User: The target is a spore coat protein U/FanG domain-containing protein from Gammaproteobacteria.

Target sequence: MKLIKYSFIILAIVSVSAYTMSDRQSSQFQVKMQITEICDVGTSSSSDIDFGTISRNTQDVQATGSLNVSCTNGTPYHIALNSDGTLKNTHDVSLKLPYRLYQDASMSKEWGNISENRFSQHGTGQPQNIPIWGKVPNTNVPAGQYTDRVTATITY

Starting minibinder: QTLAEKFSMPAKDLSQQDEITIFNALKAAMEAAKKGDEEAKELLKIMKKYFKKNNVKPLEKMAEKYLQ

Backbone model:
């Protein structure tokens, strides 16, 4: 009876383990999503800075243009304006008319392409027109058409 | 804070966000006035007076464009 007695105890231990624990099989799979922040500086709703038709030797000539900017809500962004600060005569590029670009209507904060003078804001989730303020201090140059190309670069 | 409250401030005291808000309001009012919206034309008259008072020549000119 000694063998049956220990057989019953061993079976009871195995039965208790089988009764209190079950075989388990598990596997894992991934659920993925990438959320991004997006900014765009568009040209379709942007407007050029046009000083218009101005006579020679006019002082403090001002104009405004705009950039259409769209950033995801709360996304911090910076806009650099790259220009050499001159309007060039379309027939003679050696004839240059100095001008400046500003971030504010009071023309106290220049708008440029370095960390200290870039335009900085946060996205609203909707398109916005950001004004650009231009000033020509003096038009003391030969008569003609004067233009410049400004590159706007958004960083976010 | 409302646009009317901002028009009681000198333009030099406006925040950067206030200037953006006012500029976008101006652009929207110009688009509506171009299409004949009379309320938009009344807003443009108010804005023109504000810009003239504060010597904001580019925006005064813009506000005037569709007032006749």
């Amino acid at each position: 009876m000694k063998l049956i007695k220990y057989s019953f105890i061993i079976l009871a231990i195995v039965s208790v383990s089988a009764y209190t624990m079950s075989d388990r099989q598990s596997s894992q799979f991934q659920v993925k999503m990438q959320i991004t922040e997006i900014c765009d500086v568009g040209t379709s709703s942007s407007s050029d800075i046009d000083f218009g038709t101005i006579s020679r030797n006019t002082q403090d000539v001002q104009a405004t243009g705009s950039l259409n900017v769209s950033c995801t809500n709360g996304t911090p962004y910076h806009i650099a304006l790259n220009s050499d600060g001159t309007l060039k005569n379309t027939h003679d590029v050696s004839l240059k008319l100095p001008y400046r670009l500003y971030q504010d209507a009071s023309m106290s904060k220049e708008w440029g392409n370095i960390s200290e003078n870039r335009f900085s804001q946060h996205g609203t989730g909707q398109p916005q027109n950001i004004p650009i303020w231009g000033k020509v201090p003096n038009t003391n140059v030969p008569a003609g058409q004067y233009t410049d190309r400004v590159t706007a670069t958004i960083t976010y | 804070q409302t646009l009317a409250e901002k028009f009681s401030m000198p333009a030099k005291d406006l925040s950067q966000q206030d200037e953006i808000t006012i500029f976008n309001a101006l652009k929207a009012a110009m688009e509506a006035a171009k299409k004949g919206d009379e309320e938009a034309k009344e807003l443009l008259k108010i804005m023109k007076k504000y810009f003239k008072k504060n010597n904001v020549k580019p925006l005064e000119k813009m506000a005037e464009k569709y007032l006749q």

Model: All structures and outcomes here are computed predictions, with no experimental confirmation.

User: What do the binder substitutions F23Y and K27L do?

Model: In helix 2, F23 rests on target S66, N129 and P131, while K27 grazes target S47, S66 and N129. The pair is expected to help, and this design becomes the parent sequence. Y23 keeps the ring's contacts and L27 settles against target N129. Closer packing may explain the gain, though neither substitution is isolated.

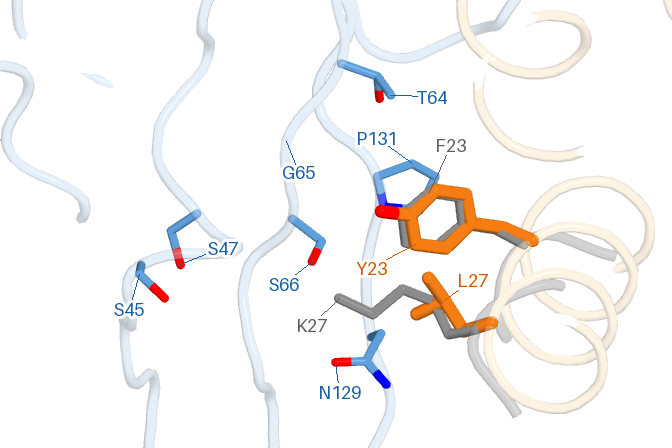
F23Y and K27L near target S66, N129 and P131, with old side chains gray, new ones orange and target residues blue. Dashes in these pictures mark polar contacts in a single prediction; the text goes by what most predictions agree on, which may be fewer bonds.

User: What about Q16F with P58I?

Model: Q16 in helix 2 meets target F119 and hydrogen-bonds to target Q121; P58 in helix 4 nestles against target Q62, A63, T64 and W133. The design greatly underperforms in silico. It cannot be placed reliably on the target, so the cause is unresolved.

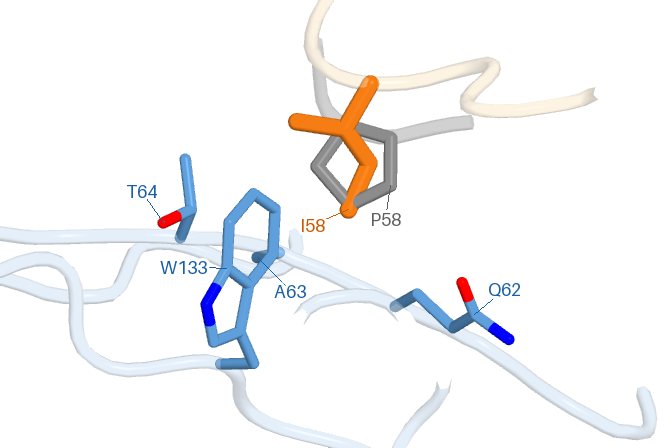
P58I beside target Q62, A63, T64 and W133.

User: And K12H with Y23M?

Model: Loop residue K12 brushes target S106, and Y23 covers target S66, N129 and P131. The pair is predicted to be very harmful. H12 still brushes S106, but M23 keeps only P131, and binder P58 loses target W133. Losing the broad ring is the likelier cause.

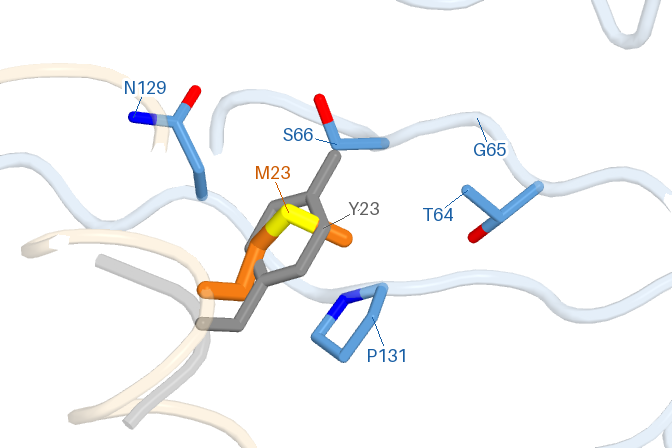
Y23M near target S66, N129 and P131.

User: How does L59E fare?

Model: L59 in helix 4 leans on target W133. Glutamate is expected to hurt badly. No dependable pose emerges, plausibly because a charge is costly to bury against tryptophan.

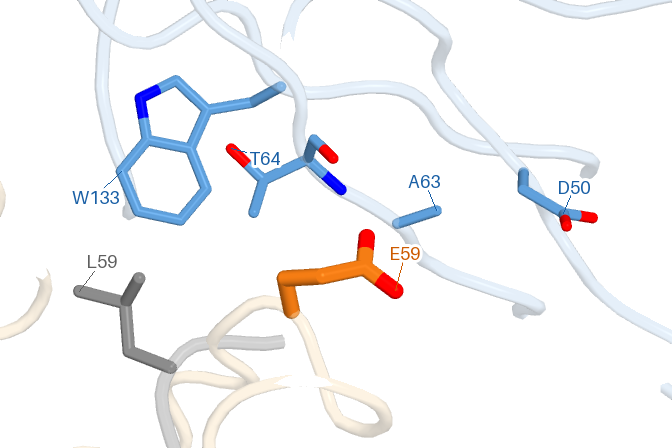
L59E overlaid on the parent's pose, near target T64 and W133.

User: What happens with Q1M and A11V?

Model: Neither loop residue touches the target consistently. The design outperforms in silico and becomes the parent sequence. M1 still has no stable contact, V11 skims target A105 and S106, and binder E19 now sits near the like-charged target D104. These contacts do not clearly explain the gain.

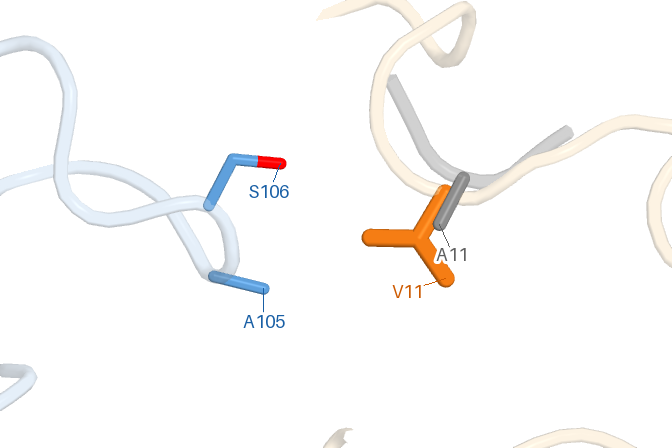
A11V beside target A105 and S106.

User: What about E19Q with P58L?

Model: E19 in helix 2 lies against target D104 and hydrogen-bonds to the target's A105 backbone; P58 meets target Q62, A63, T64 and W133. Together they are predicted to be very harmful. Q19 disengages and L58 loses T64, while binder Q17, Y23 and V56 each lose an interaction. Either substitution could be loosening the fit.

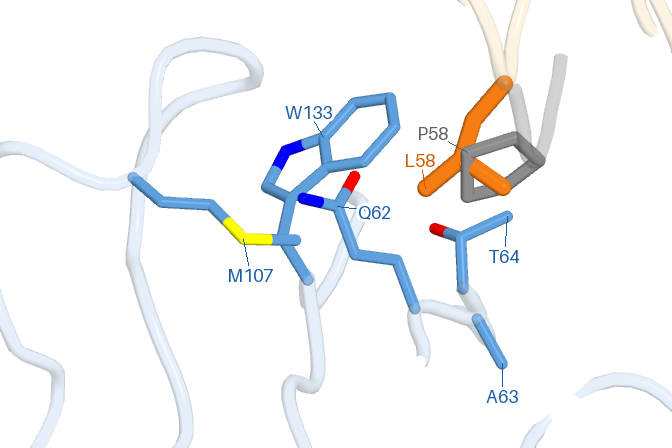
P58L near target Q62, A63, T64 and W133.

User: And K12Q with P58D?

Model: K12 grazes target S106, and P58 occupies the same strand patch. This design underperforms in silico. Q12 still grazes S106. D58 hydrogen-bonds to the target's T64 backbone but leaves target Q62 and W133, and binder Q17 loses its bond to target Q121. The new bond apparently cannot repay those losses.

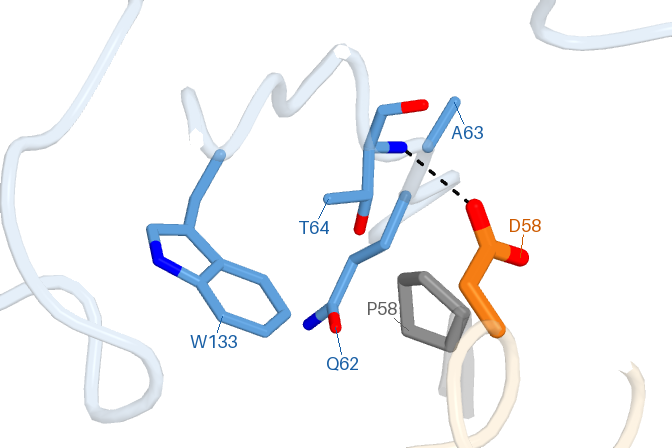
P58D among target Q62, A63, T64 and W133.

User: How do Y23W and L27K fare?

Model: Y23 covers target S66, N129 and P131, hydrogen-bonding to S66 in this parent, and L27 touches N129. The pair is expected to hurt. W23 reaches target T64, and both new residues hydrogen-bond to target N129, while binder N24 loses a bond and packing there. They may be competing with N24.

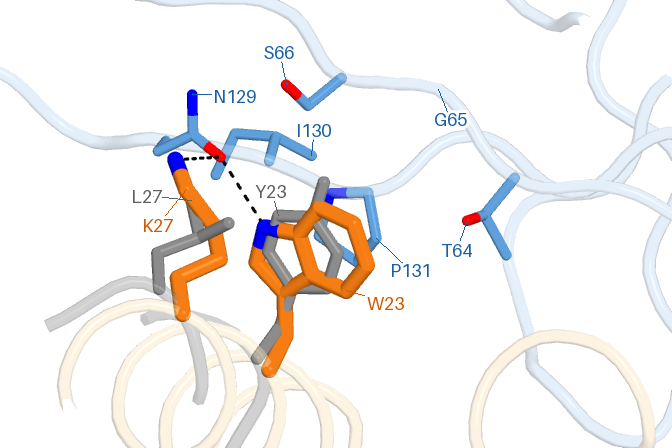
Y23W and L27K near target T64, S66, N129 and P131.

User: What about Q17F with N24S?

Model: Q17 hydrogen-bonds to target Q121, and N24, also in helix 2, bonds to the backbone and side chain of target N129. The design underperforms severely in silico. Its placement is uncertain, but phenylalanine cannot make glutamine's bond, and serine is probably too short to replace asparagine.

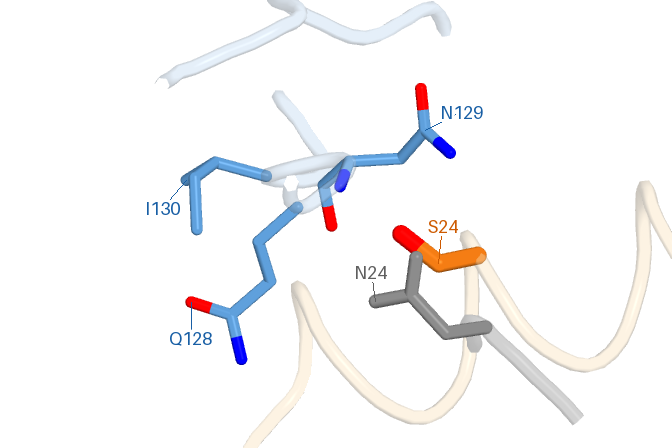
N24S overlaid on the parent's pose, near target Q128, N129 and I130.

User: And E19G with L59F?

Model: E19 engages target D104 and A105, while L59 touches target W133. The combination is expected to hurt greatly, and no reliable pose results. Glycine may weaken the helix, or phenylalanine may crowd W133.

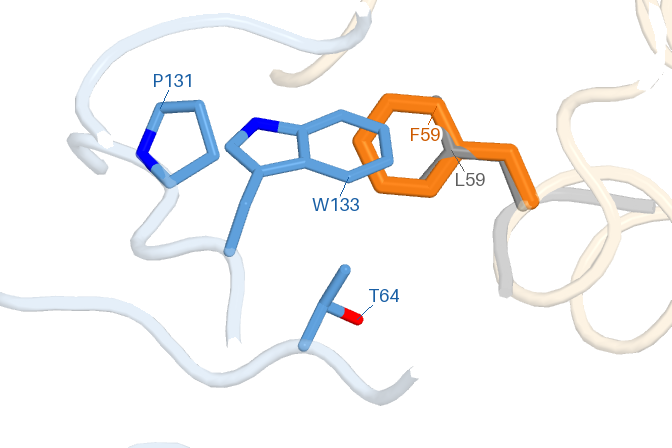
L59F near target T64, P131 and W133.

User: What does L59A do?

Model: L59 rests against target W133. Alanine is predicted to be helpful and joins the parent sequence. A59 still touches W133, which binder Y23 now reaches too, though losing its hydrogen bond to target S66. Binder V56 gains target A105, and binder K57 forms a salt bridge with target D60. The smaller side chain probably lets the binder settle closer.

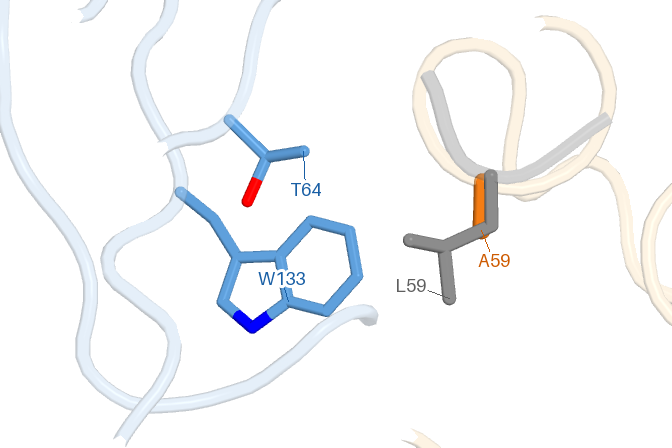
L59A beside target T64 and W133.

User: How about Y23E?

Model: Y23 now spans target S66, N129, P131 and W133. Glutamate is predicted to be very harmful. The complex has no trustworthy arrangement, perhaps because a carboxylate poorly replaces a ring against proline and tryptophan.

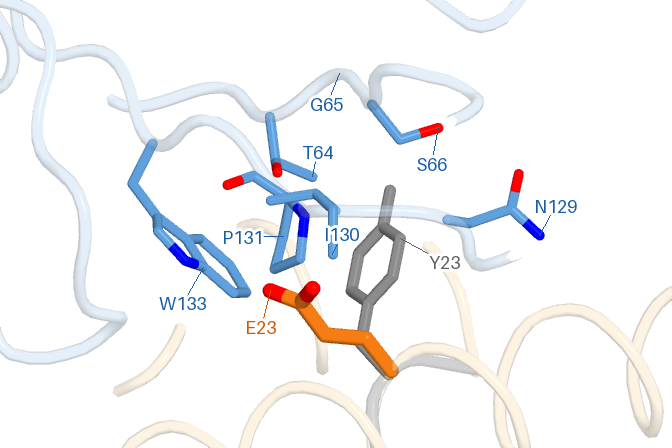
Y23E overlaid on the parent's pose, near target S66, N129, P131 and W133.

User: And Y23S?

Model: Y23 covers that same surface. Serine underperforms by a wide margin in silico. It retains only target P131, the binder shifts, and its E19 loses target D104 and A105. New contacts elsewhere do not compensate, suggesting that a hydroxyl without the ring is insufficient.

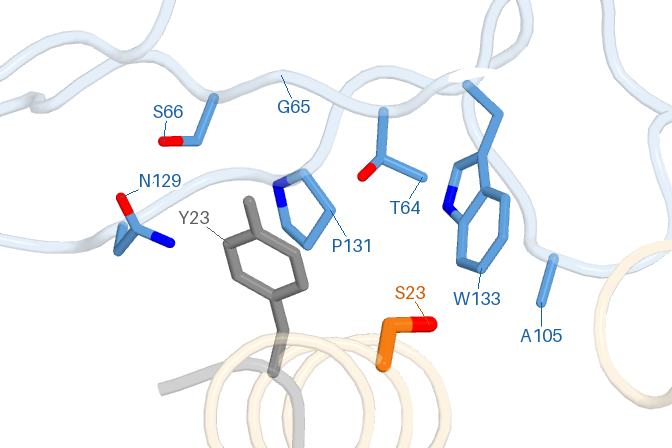
Y23S near target S66, N129, P131 and W133.

User: What about Y23F with P58L?

Model: Y23 and P58 cover neighboring strand patches that share target W133. The pair is expected to hurt badly. L58 keeps proline's partners, but binder F23 and A59 lose W133, and the K57 salt bridge to target D60 disappears. Leucine's bulk may prop helix 4 away, though the missing hydroxyl could also matter.

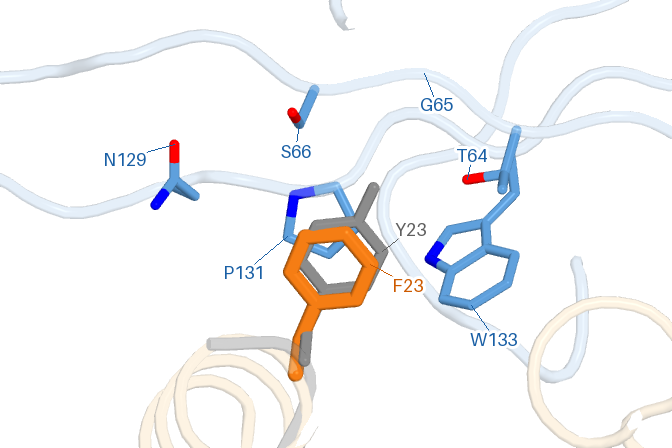
Y23F beside target S66, N129, P131 and W133.

User: How does L27N fare?

Model: L27 lies against target N129. The substitution is predicted to be harmful. N27 only skims N129, binder Y23 and N24 stop packing there, and N24 loses a hydrogen bond. Leucine may hold N129 in position for its neighbors.

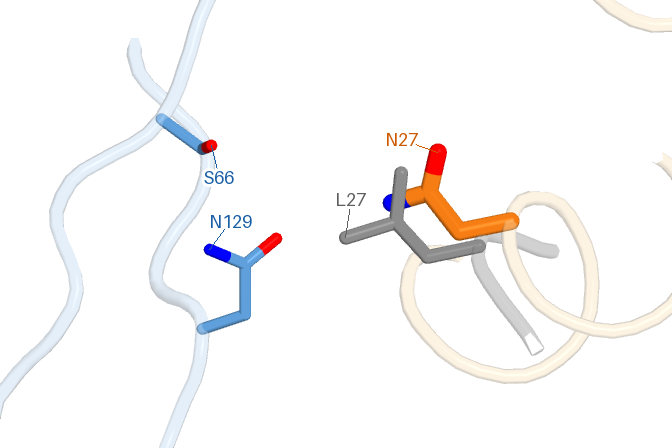
L27N near target S66 and N129.

User: What does M62Y do?

Model: Binder M62, in helix 4, just brushes target T64. The design greatly underperforms in silico. Y62 presses on T64 and hydrogen-bonds to its backbone, so the contacts do not explain the drop.

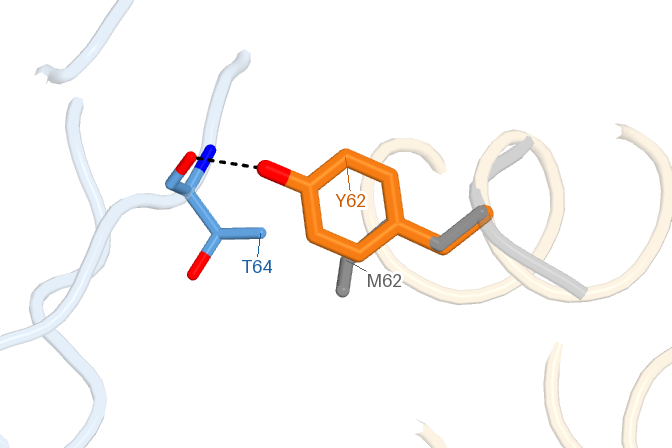
M62Y beside target T64.

User: And P58Q?

Model: P58 fits against target Q62, A63, T64 and W133. Glutamine is expected to hurt greatly. It bonds to the target's Q62 backbone but gives up T64 and W133. Proline's compact, rigid ring probably suits this patch, consistent with every other replacement here.

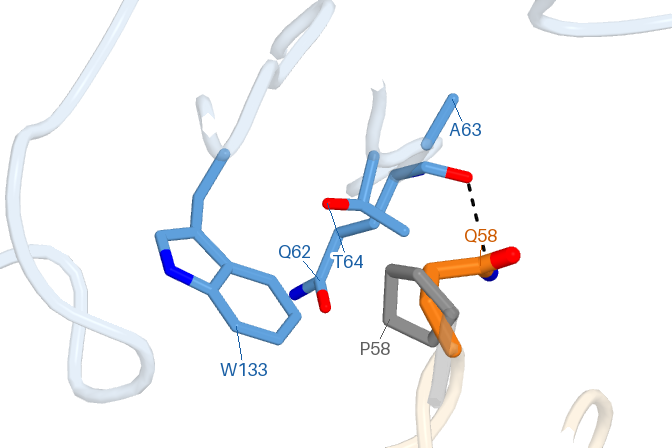
P58Q among target Q62, A63, T64 and W133.

User: What about E19Q with A59D?

Model: E19 contacts target D104 and A105, and A59 meets target W133. The pair is predicted to be very harmful, leaving no dependable pose. Aspartate may suit W133 as poorly as glutamate does, but E19Q could contribute too.

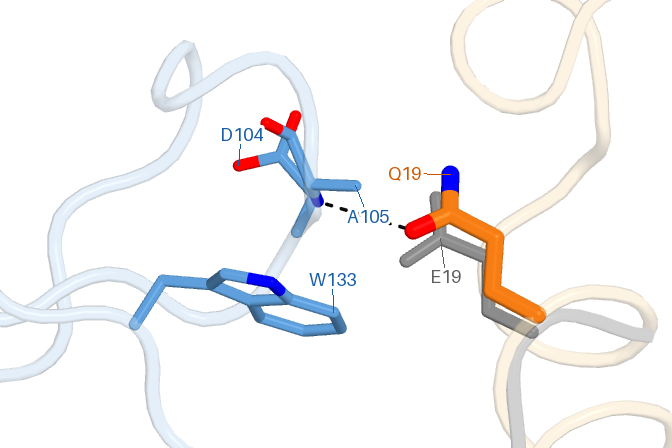
E19Q near target D104, A105 and W133.

User: And E19V with N24Y?

Model: E19 hydrogen-bonds to the target's A105 backbone, and N24 to target N129. This design underperforms severely in silico and cannot be docked with confidence. Valine lacks a polar tip and tyrosine is probably too large for asparagine's place; either could be responsible.

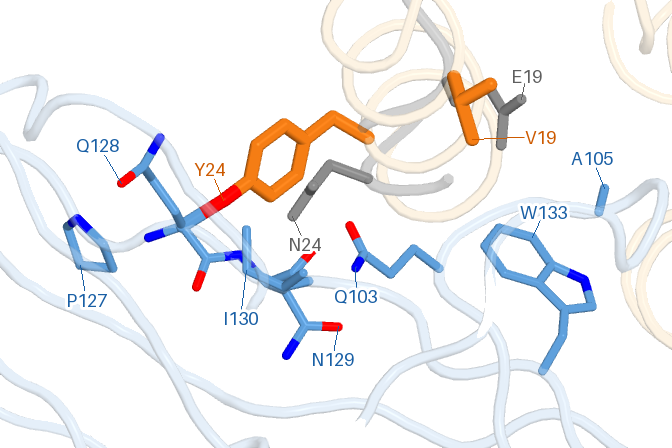
N24Y and E19V near target A105, Q128 and N129.

User: Which design is best overall?

Model: The one carrying Q1M, A11V, F23Y, K27L and L59A far outperforms the start in silico, with a confidently predicted interface.

Final sequence: MTLAEKFSMPVKDLSQQDEITIYNALLAAMEAAKKGDEEAKELLKIMKKYFKKNNVKPAEKMAEKYLQ

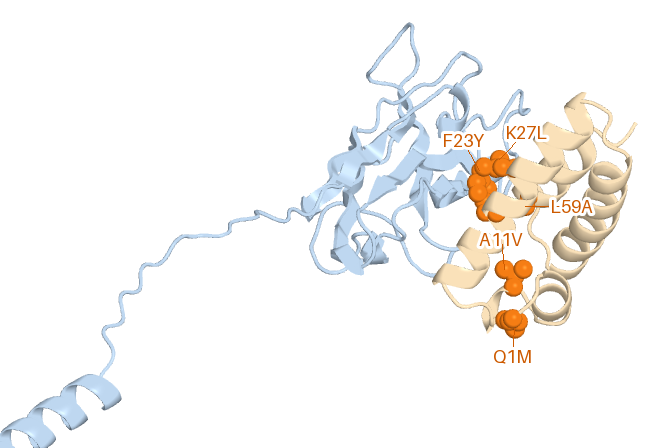
The final complex, with the target pale blue, the binder pale orange and side chains differing from the start as orange spheres.

User: What does this target want from a binder?

Model: In binder helix 2, the predictions favor tyrosine at 23 across target S66, N129, P131 and W133, with N24 hydrogen-bonding to N129 and L27 packed beside it. They also retain polar Q16 at target F119 and Q121, nonpolar I20 on target I130, and E19 bonded to the target's A105 backbone. However, positions 16, 19 and 24 change only in paired substitutions, and 20 is never varied.

Around target W133, they favor compact nonpolar binder residues: V56, proline at 58 and alanine at 59, with K57 pairing with target D60. They disfavor removing the ring at 23, replacing P58, acids at 59, asparagine at 27 and tyrosine at 62. Across these strands, close packing appears to be worth more than an added hydrogen bond.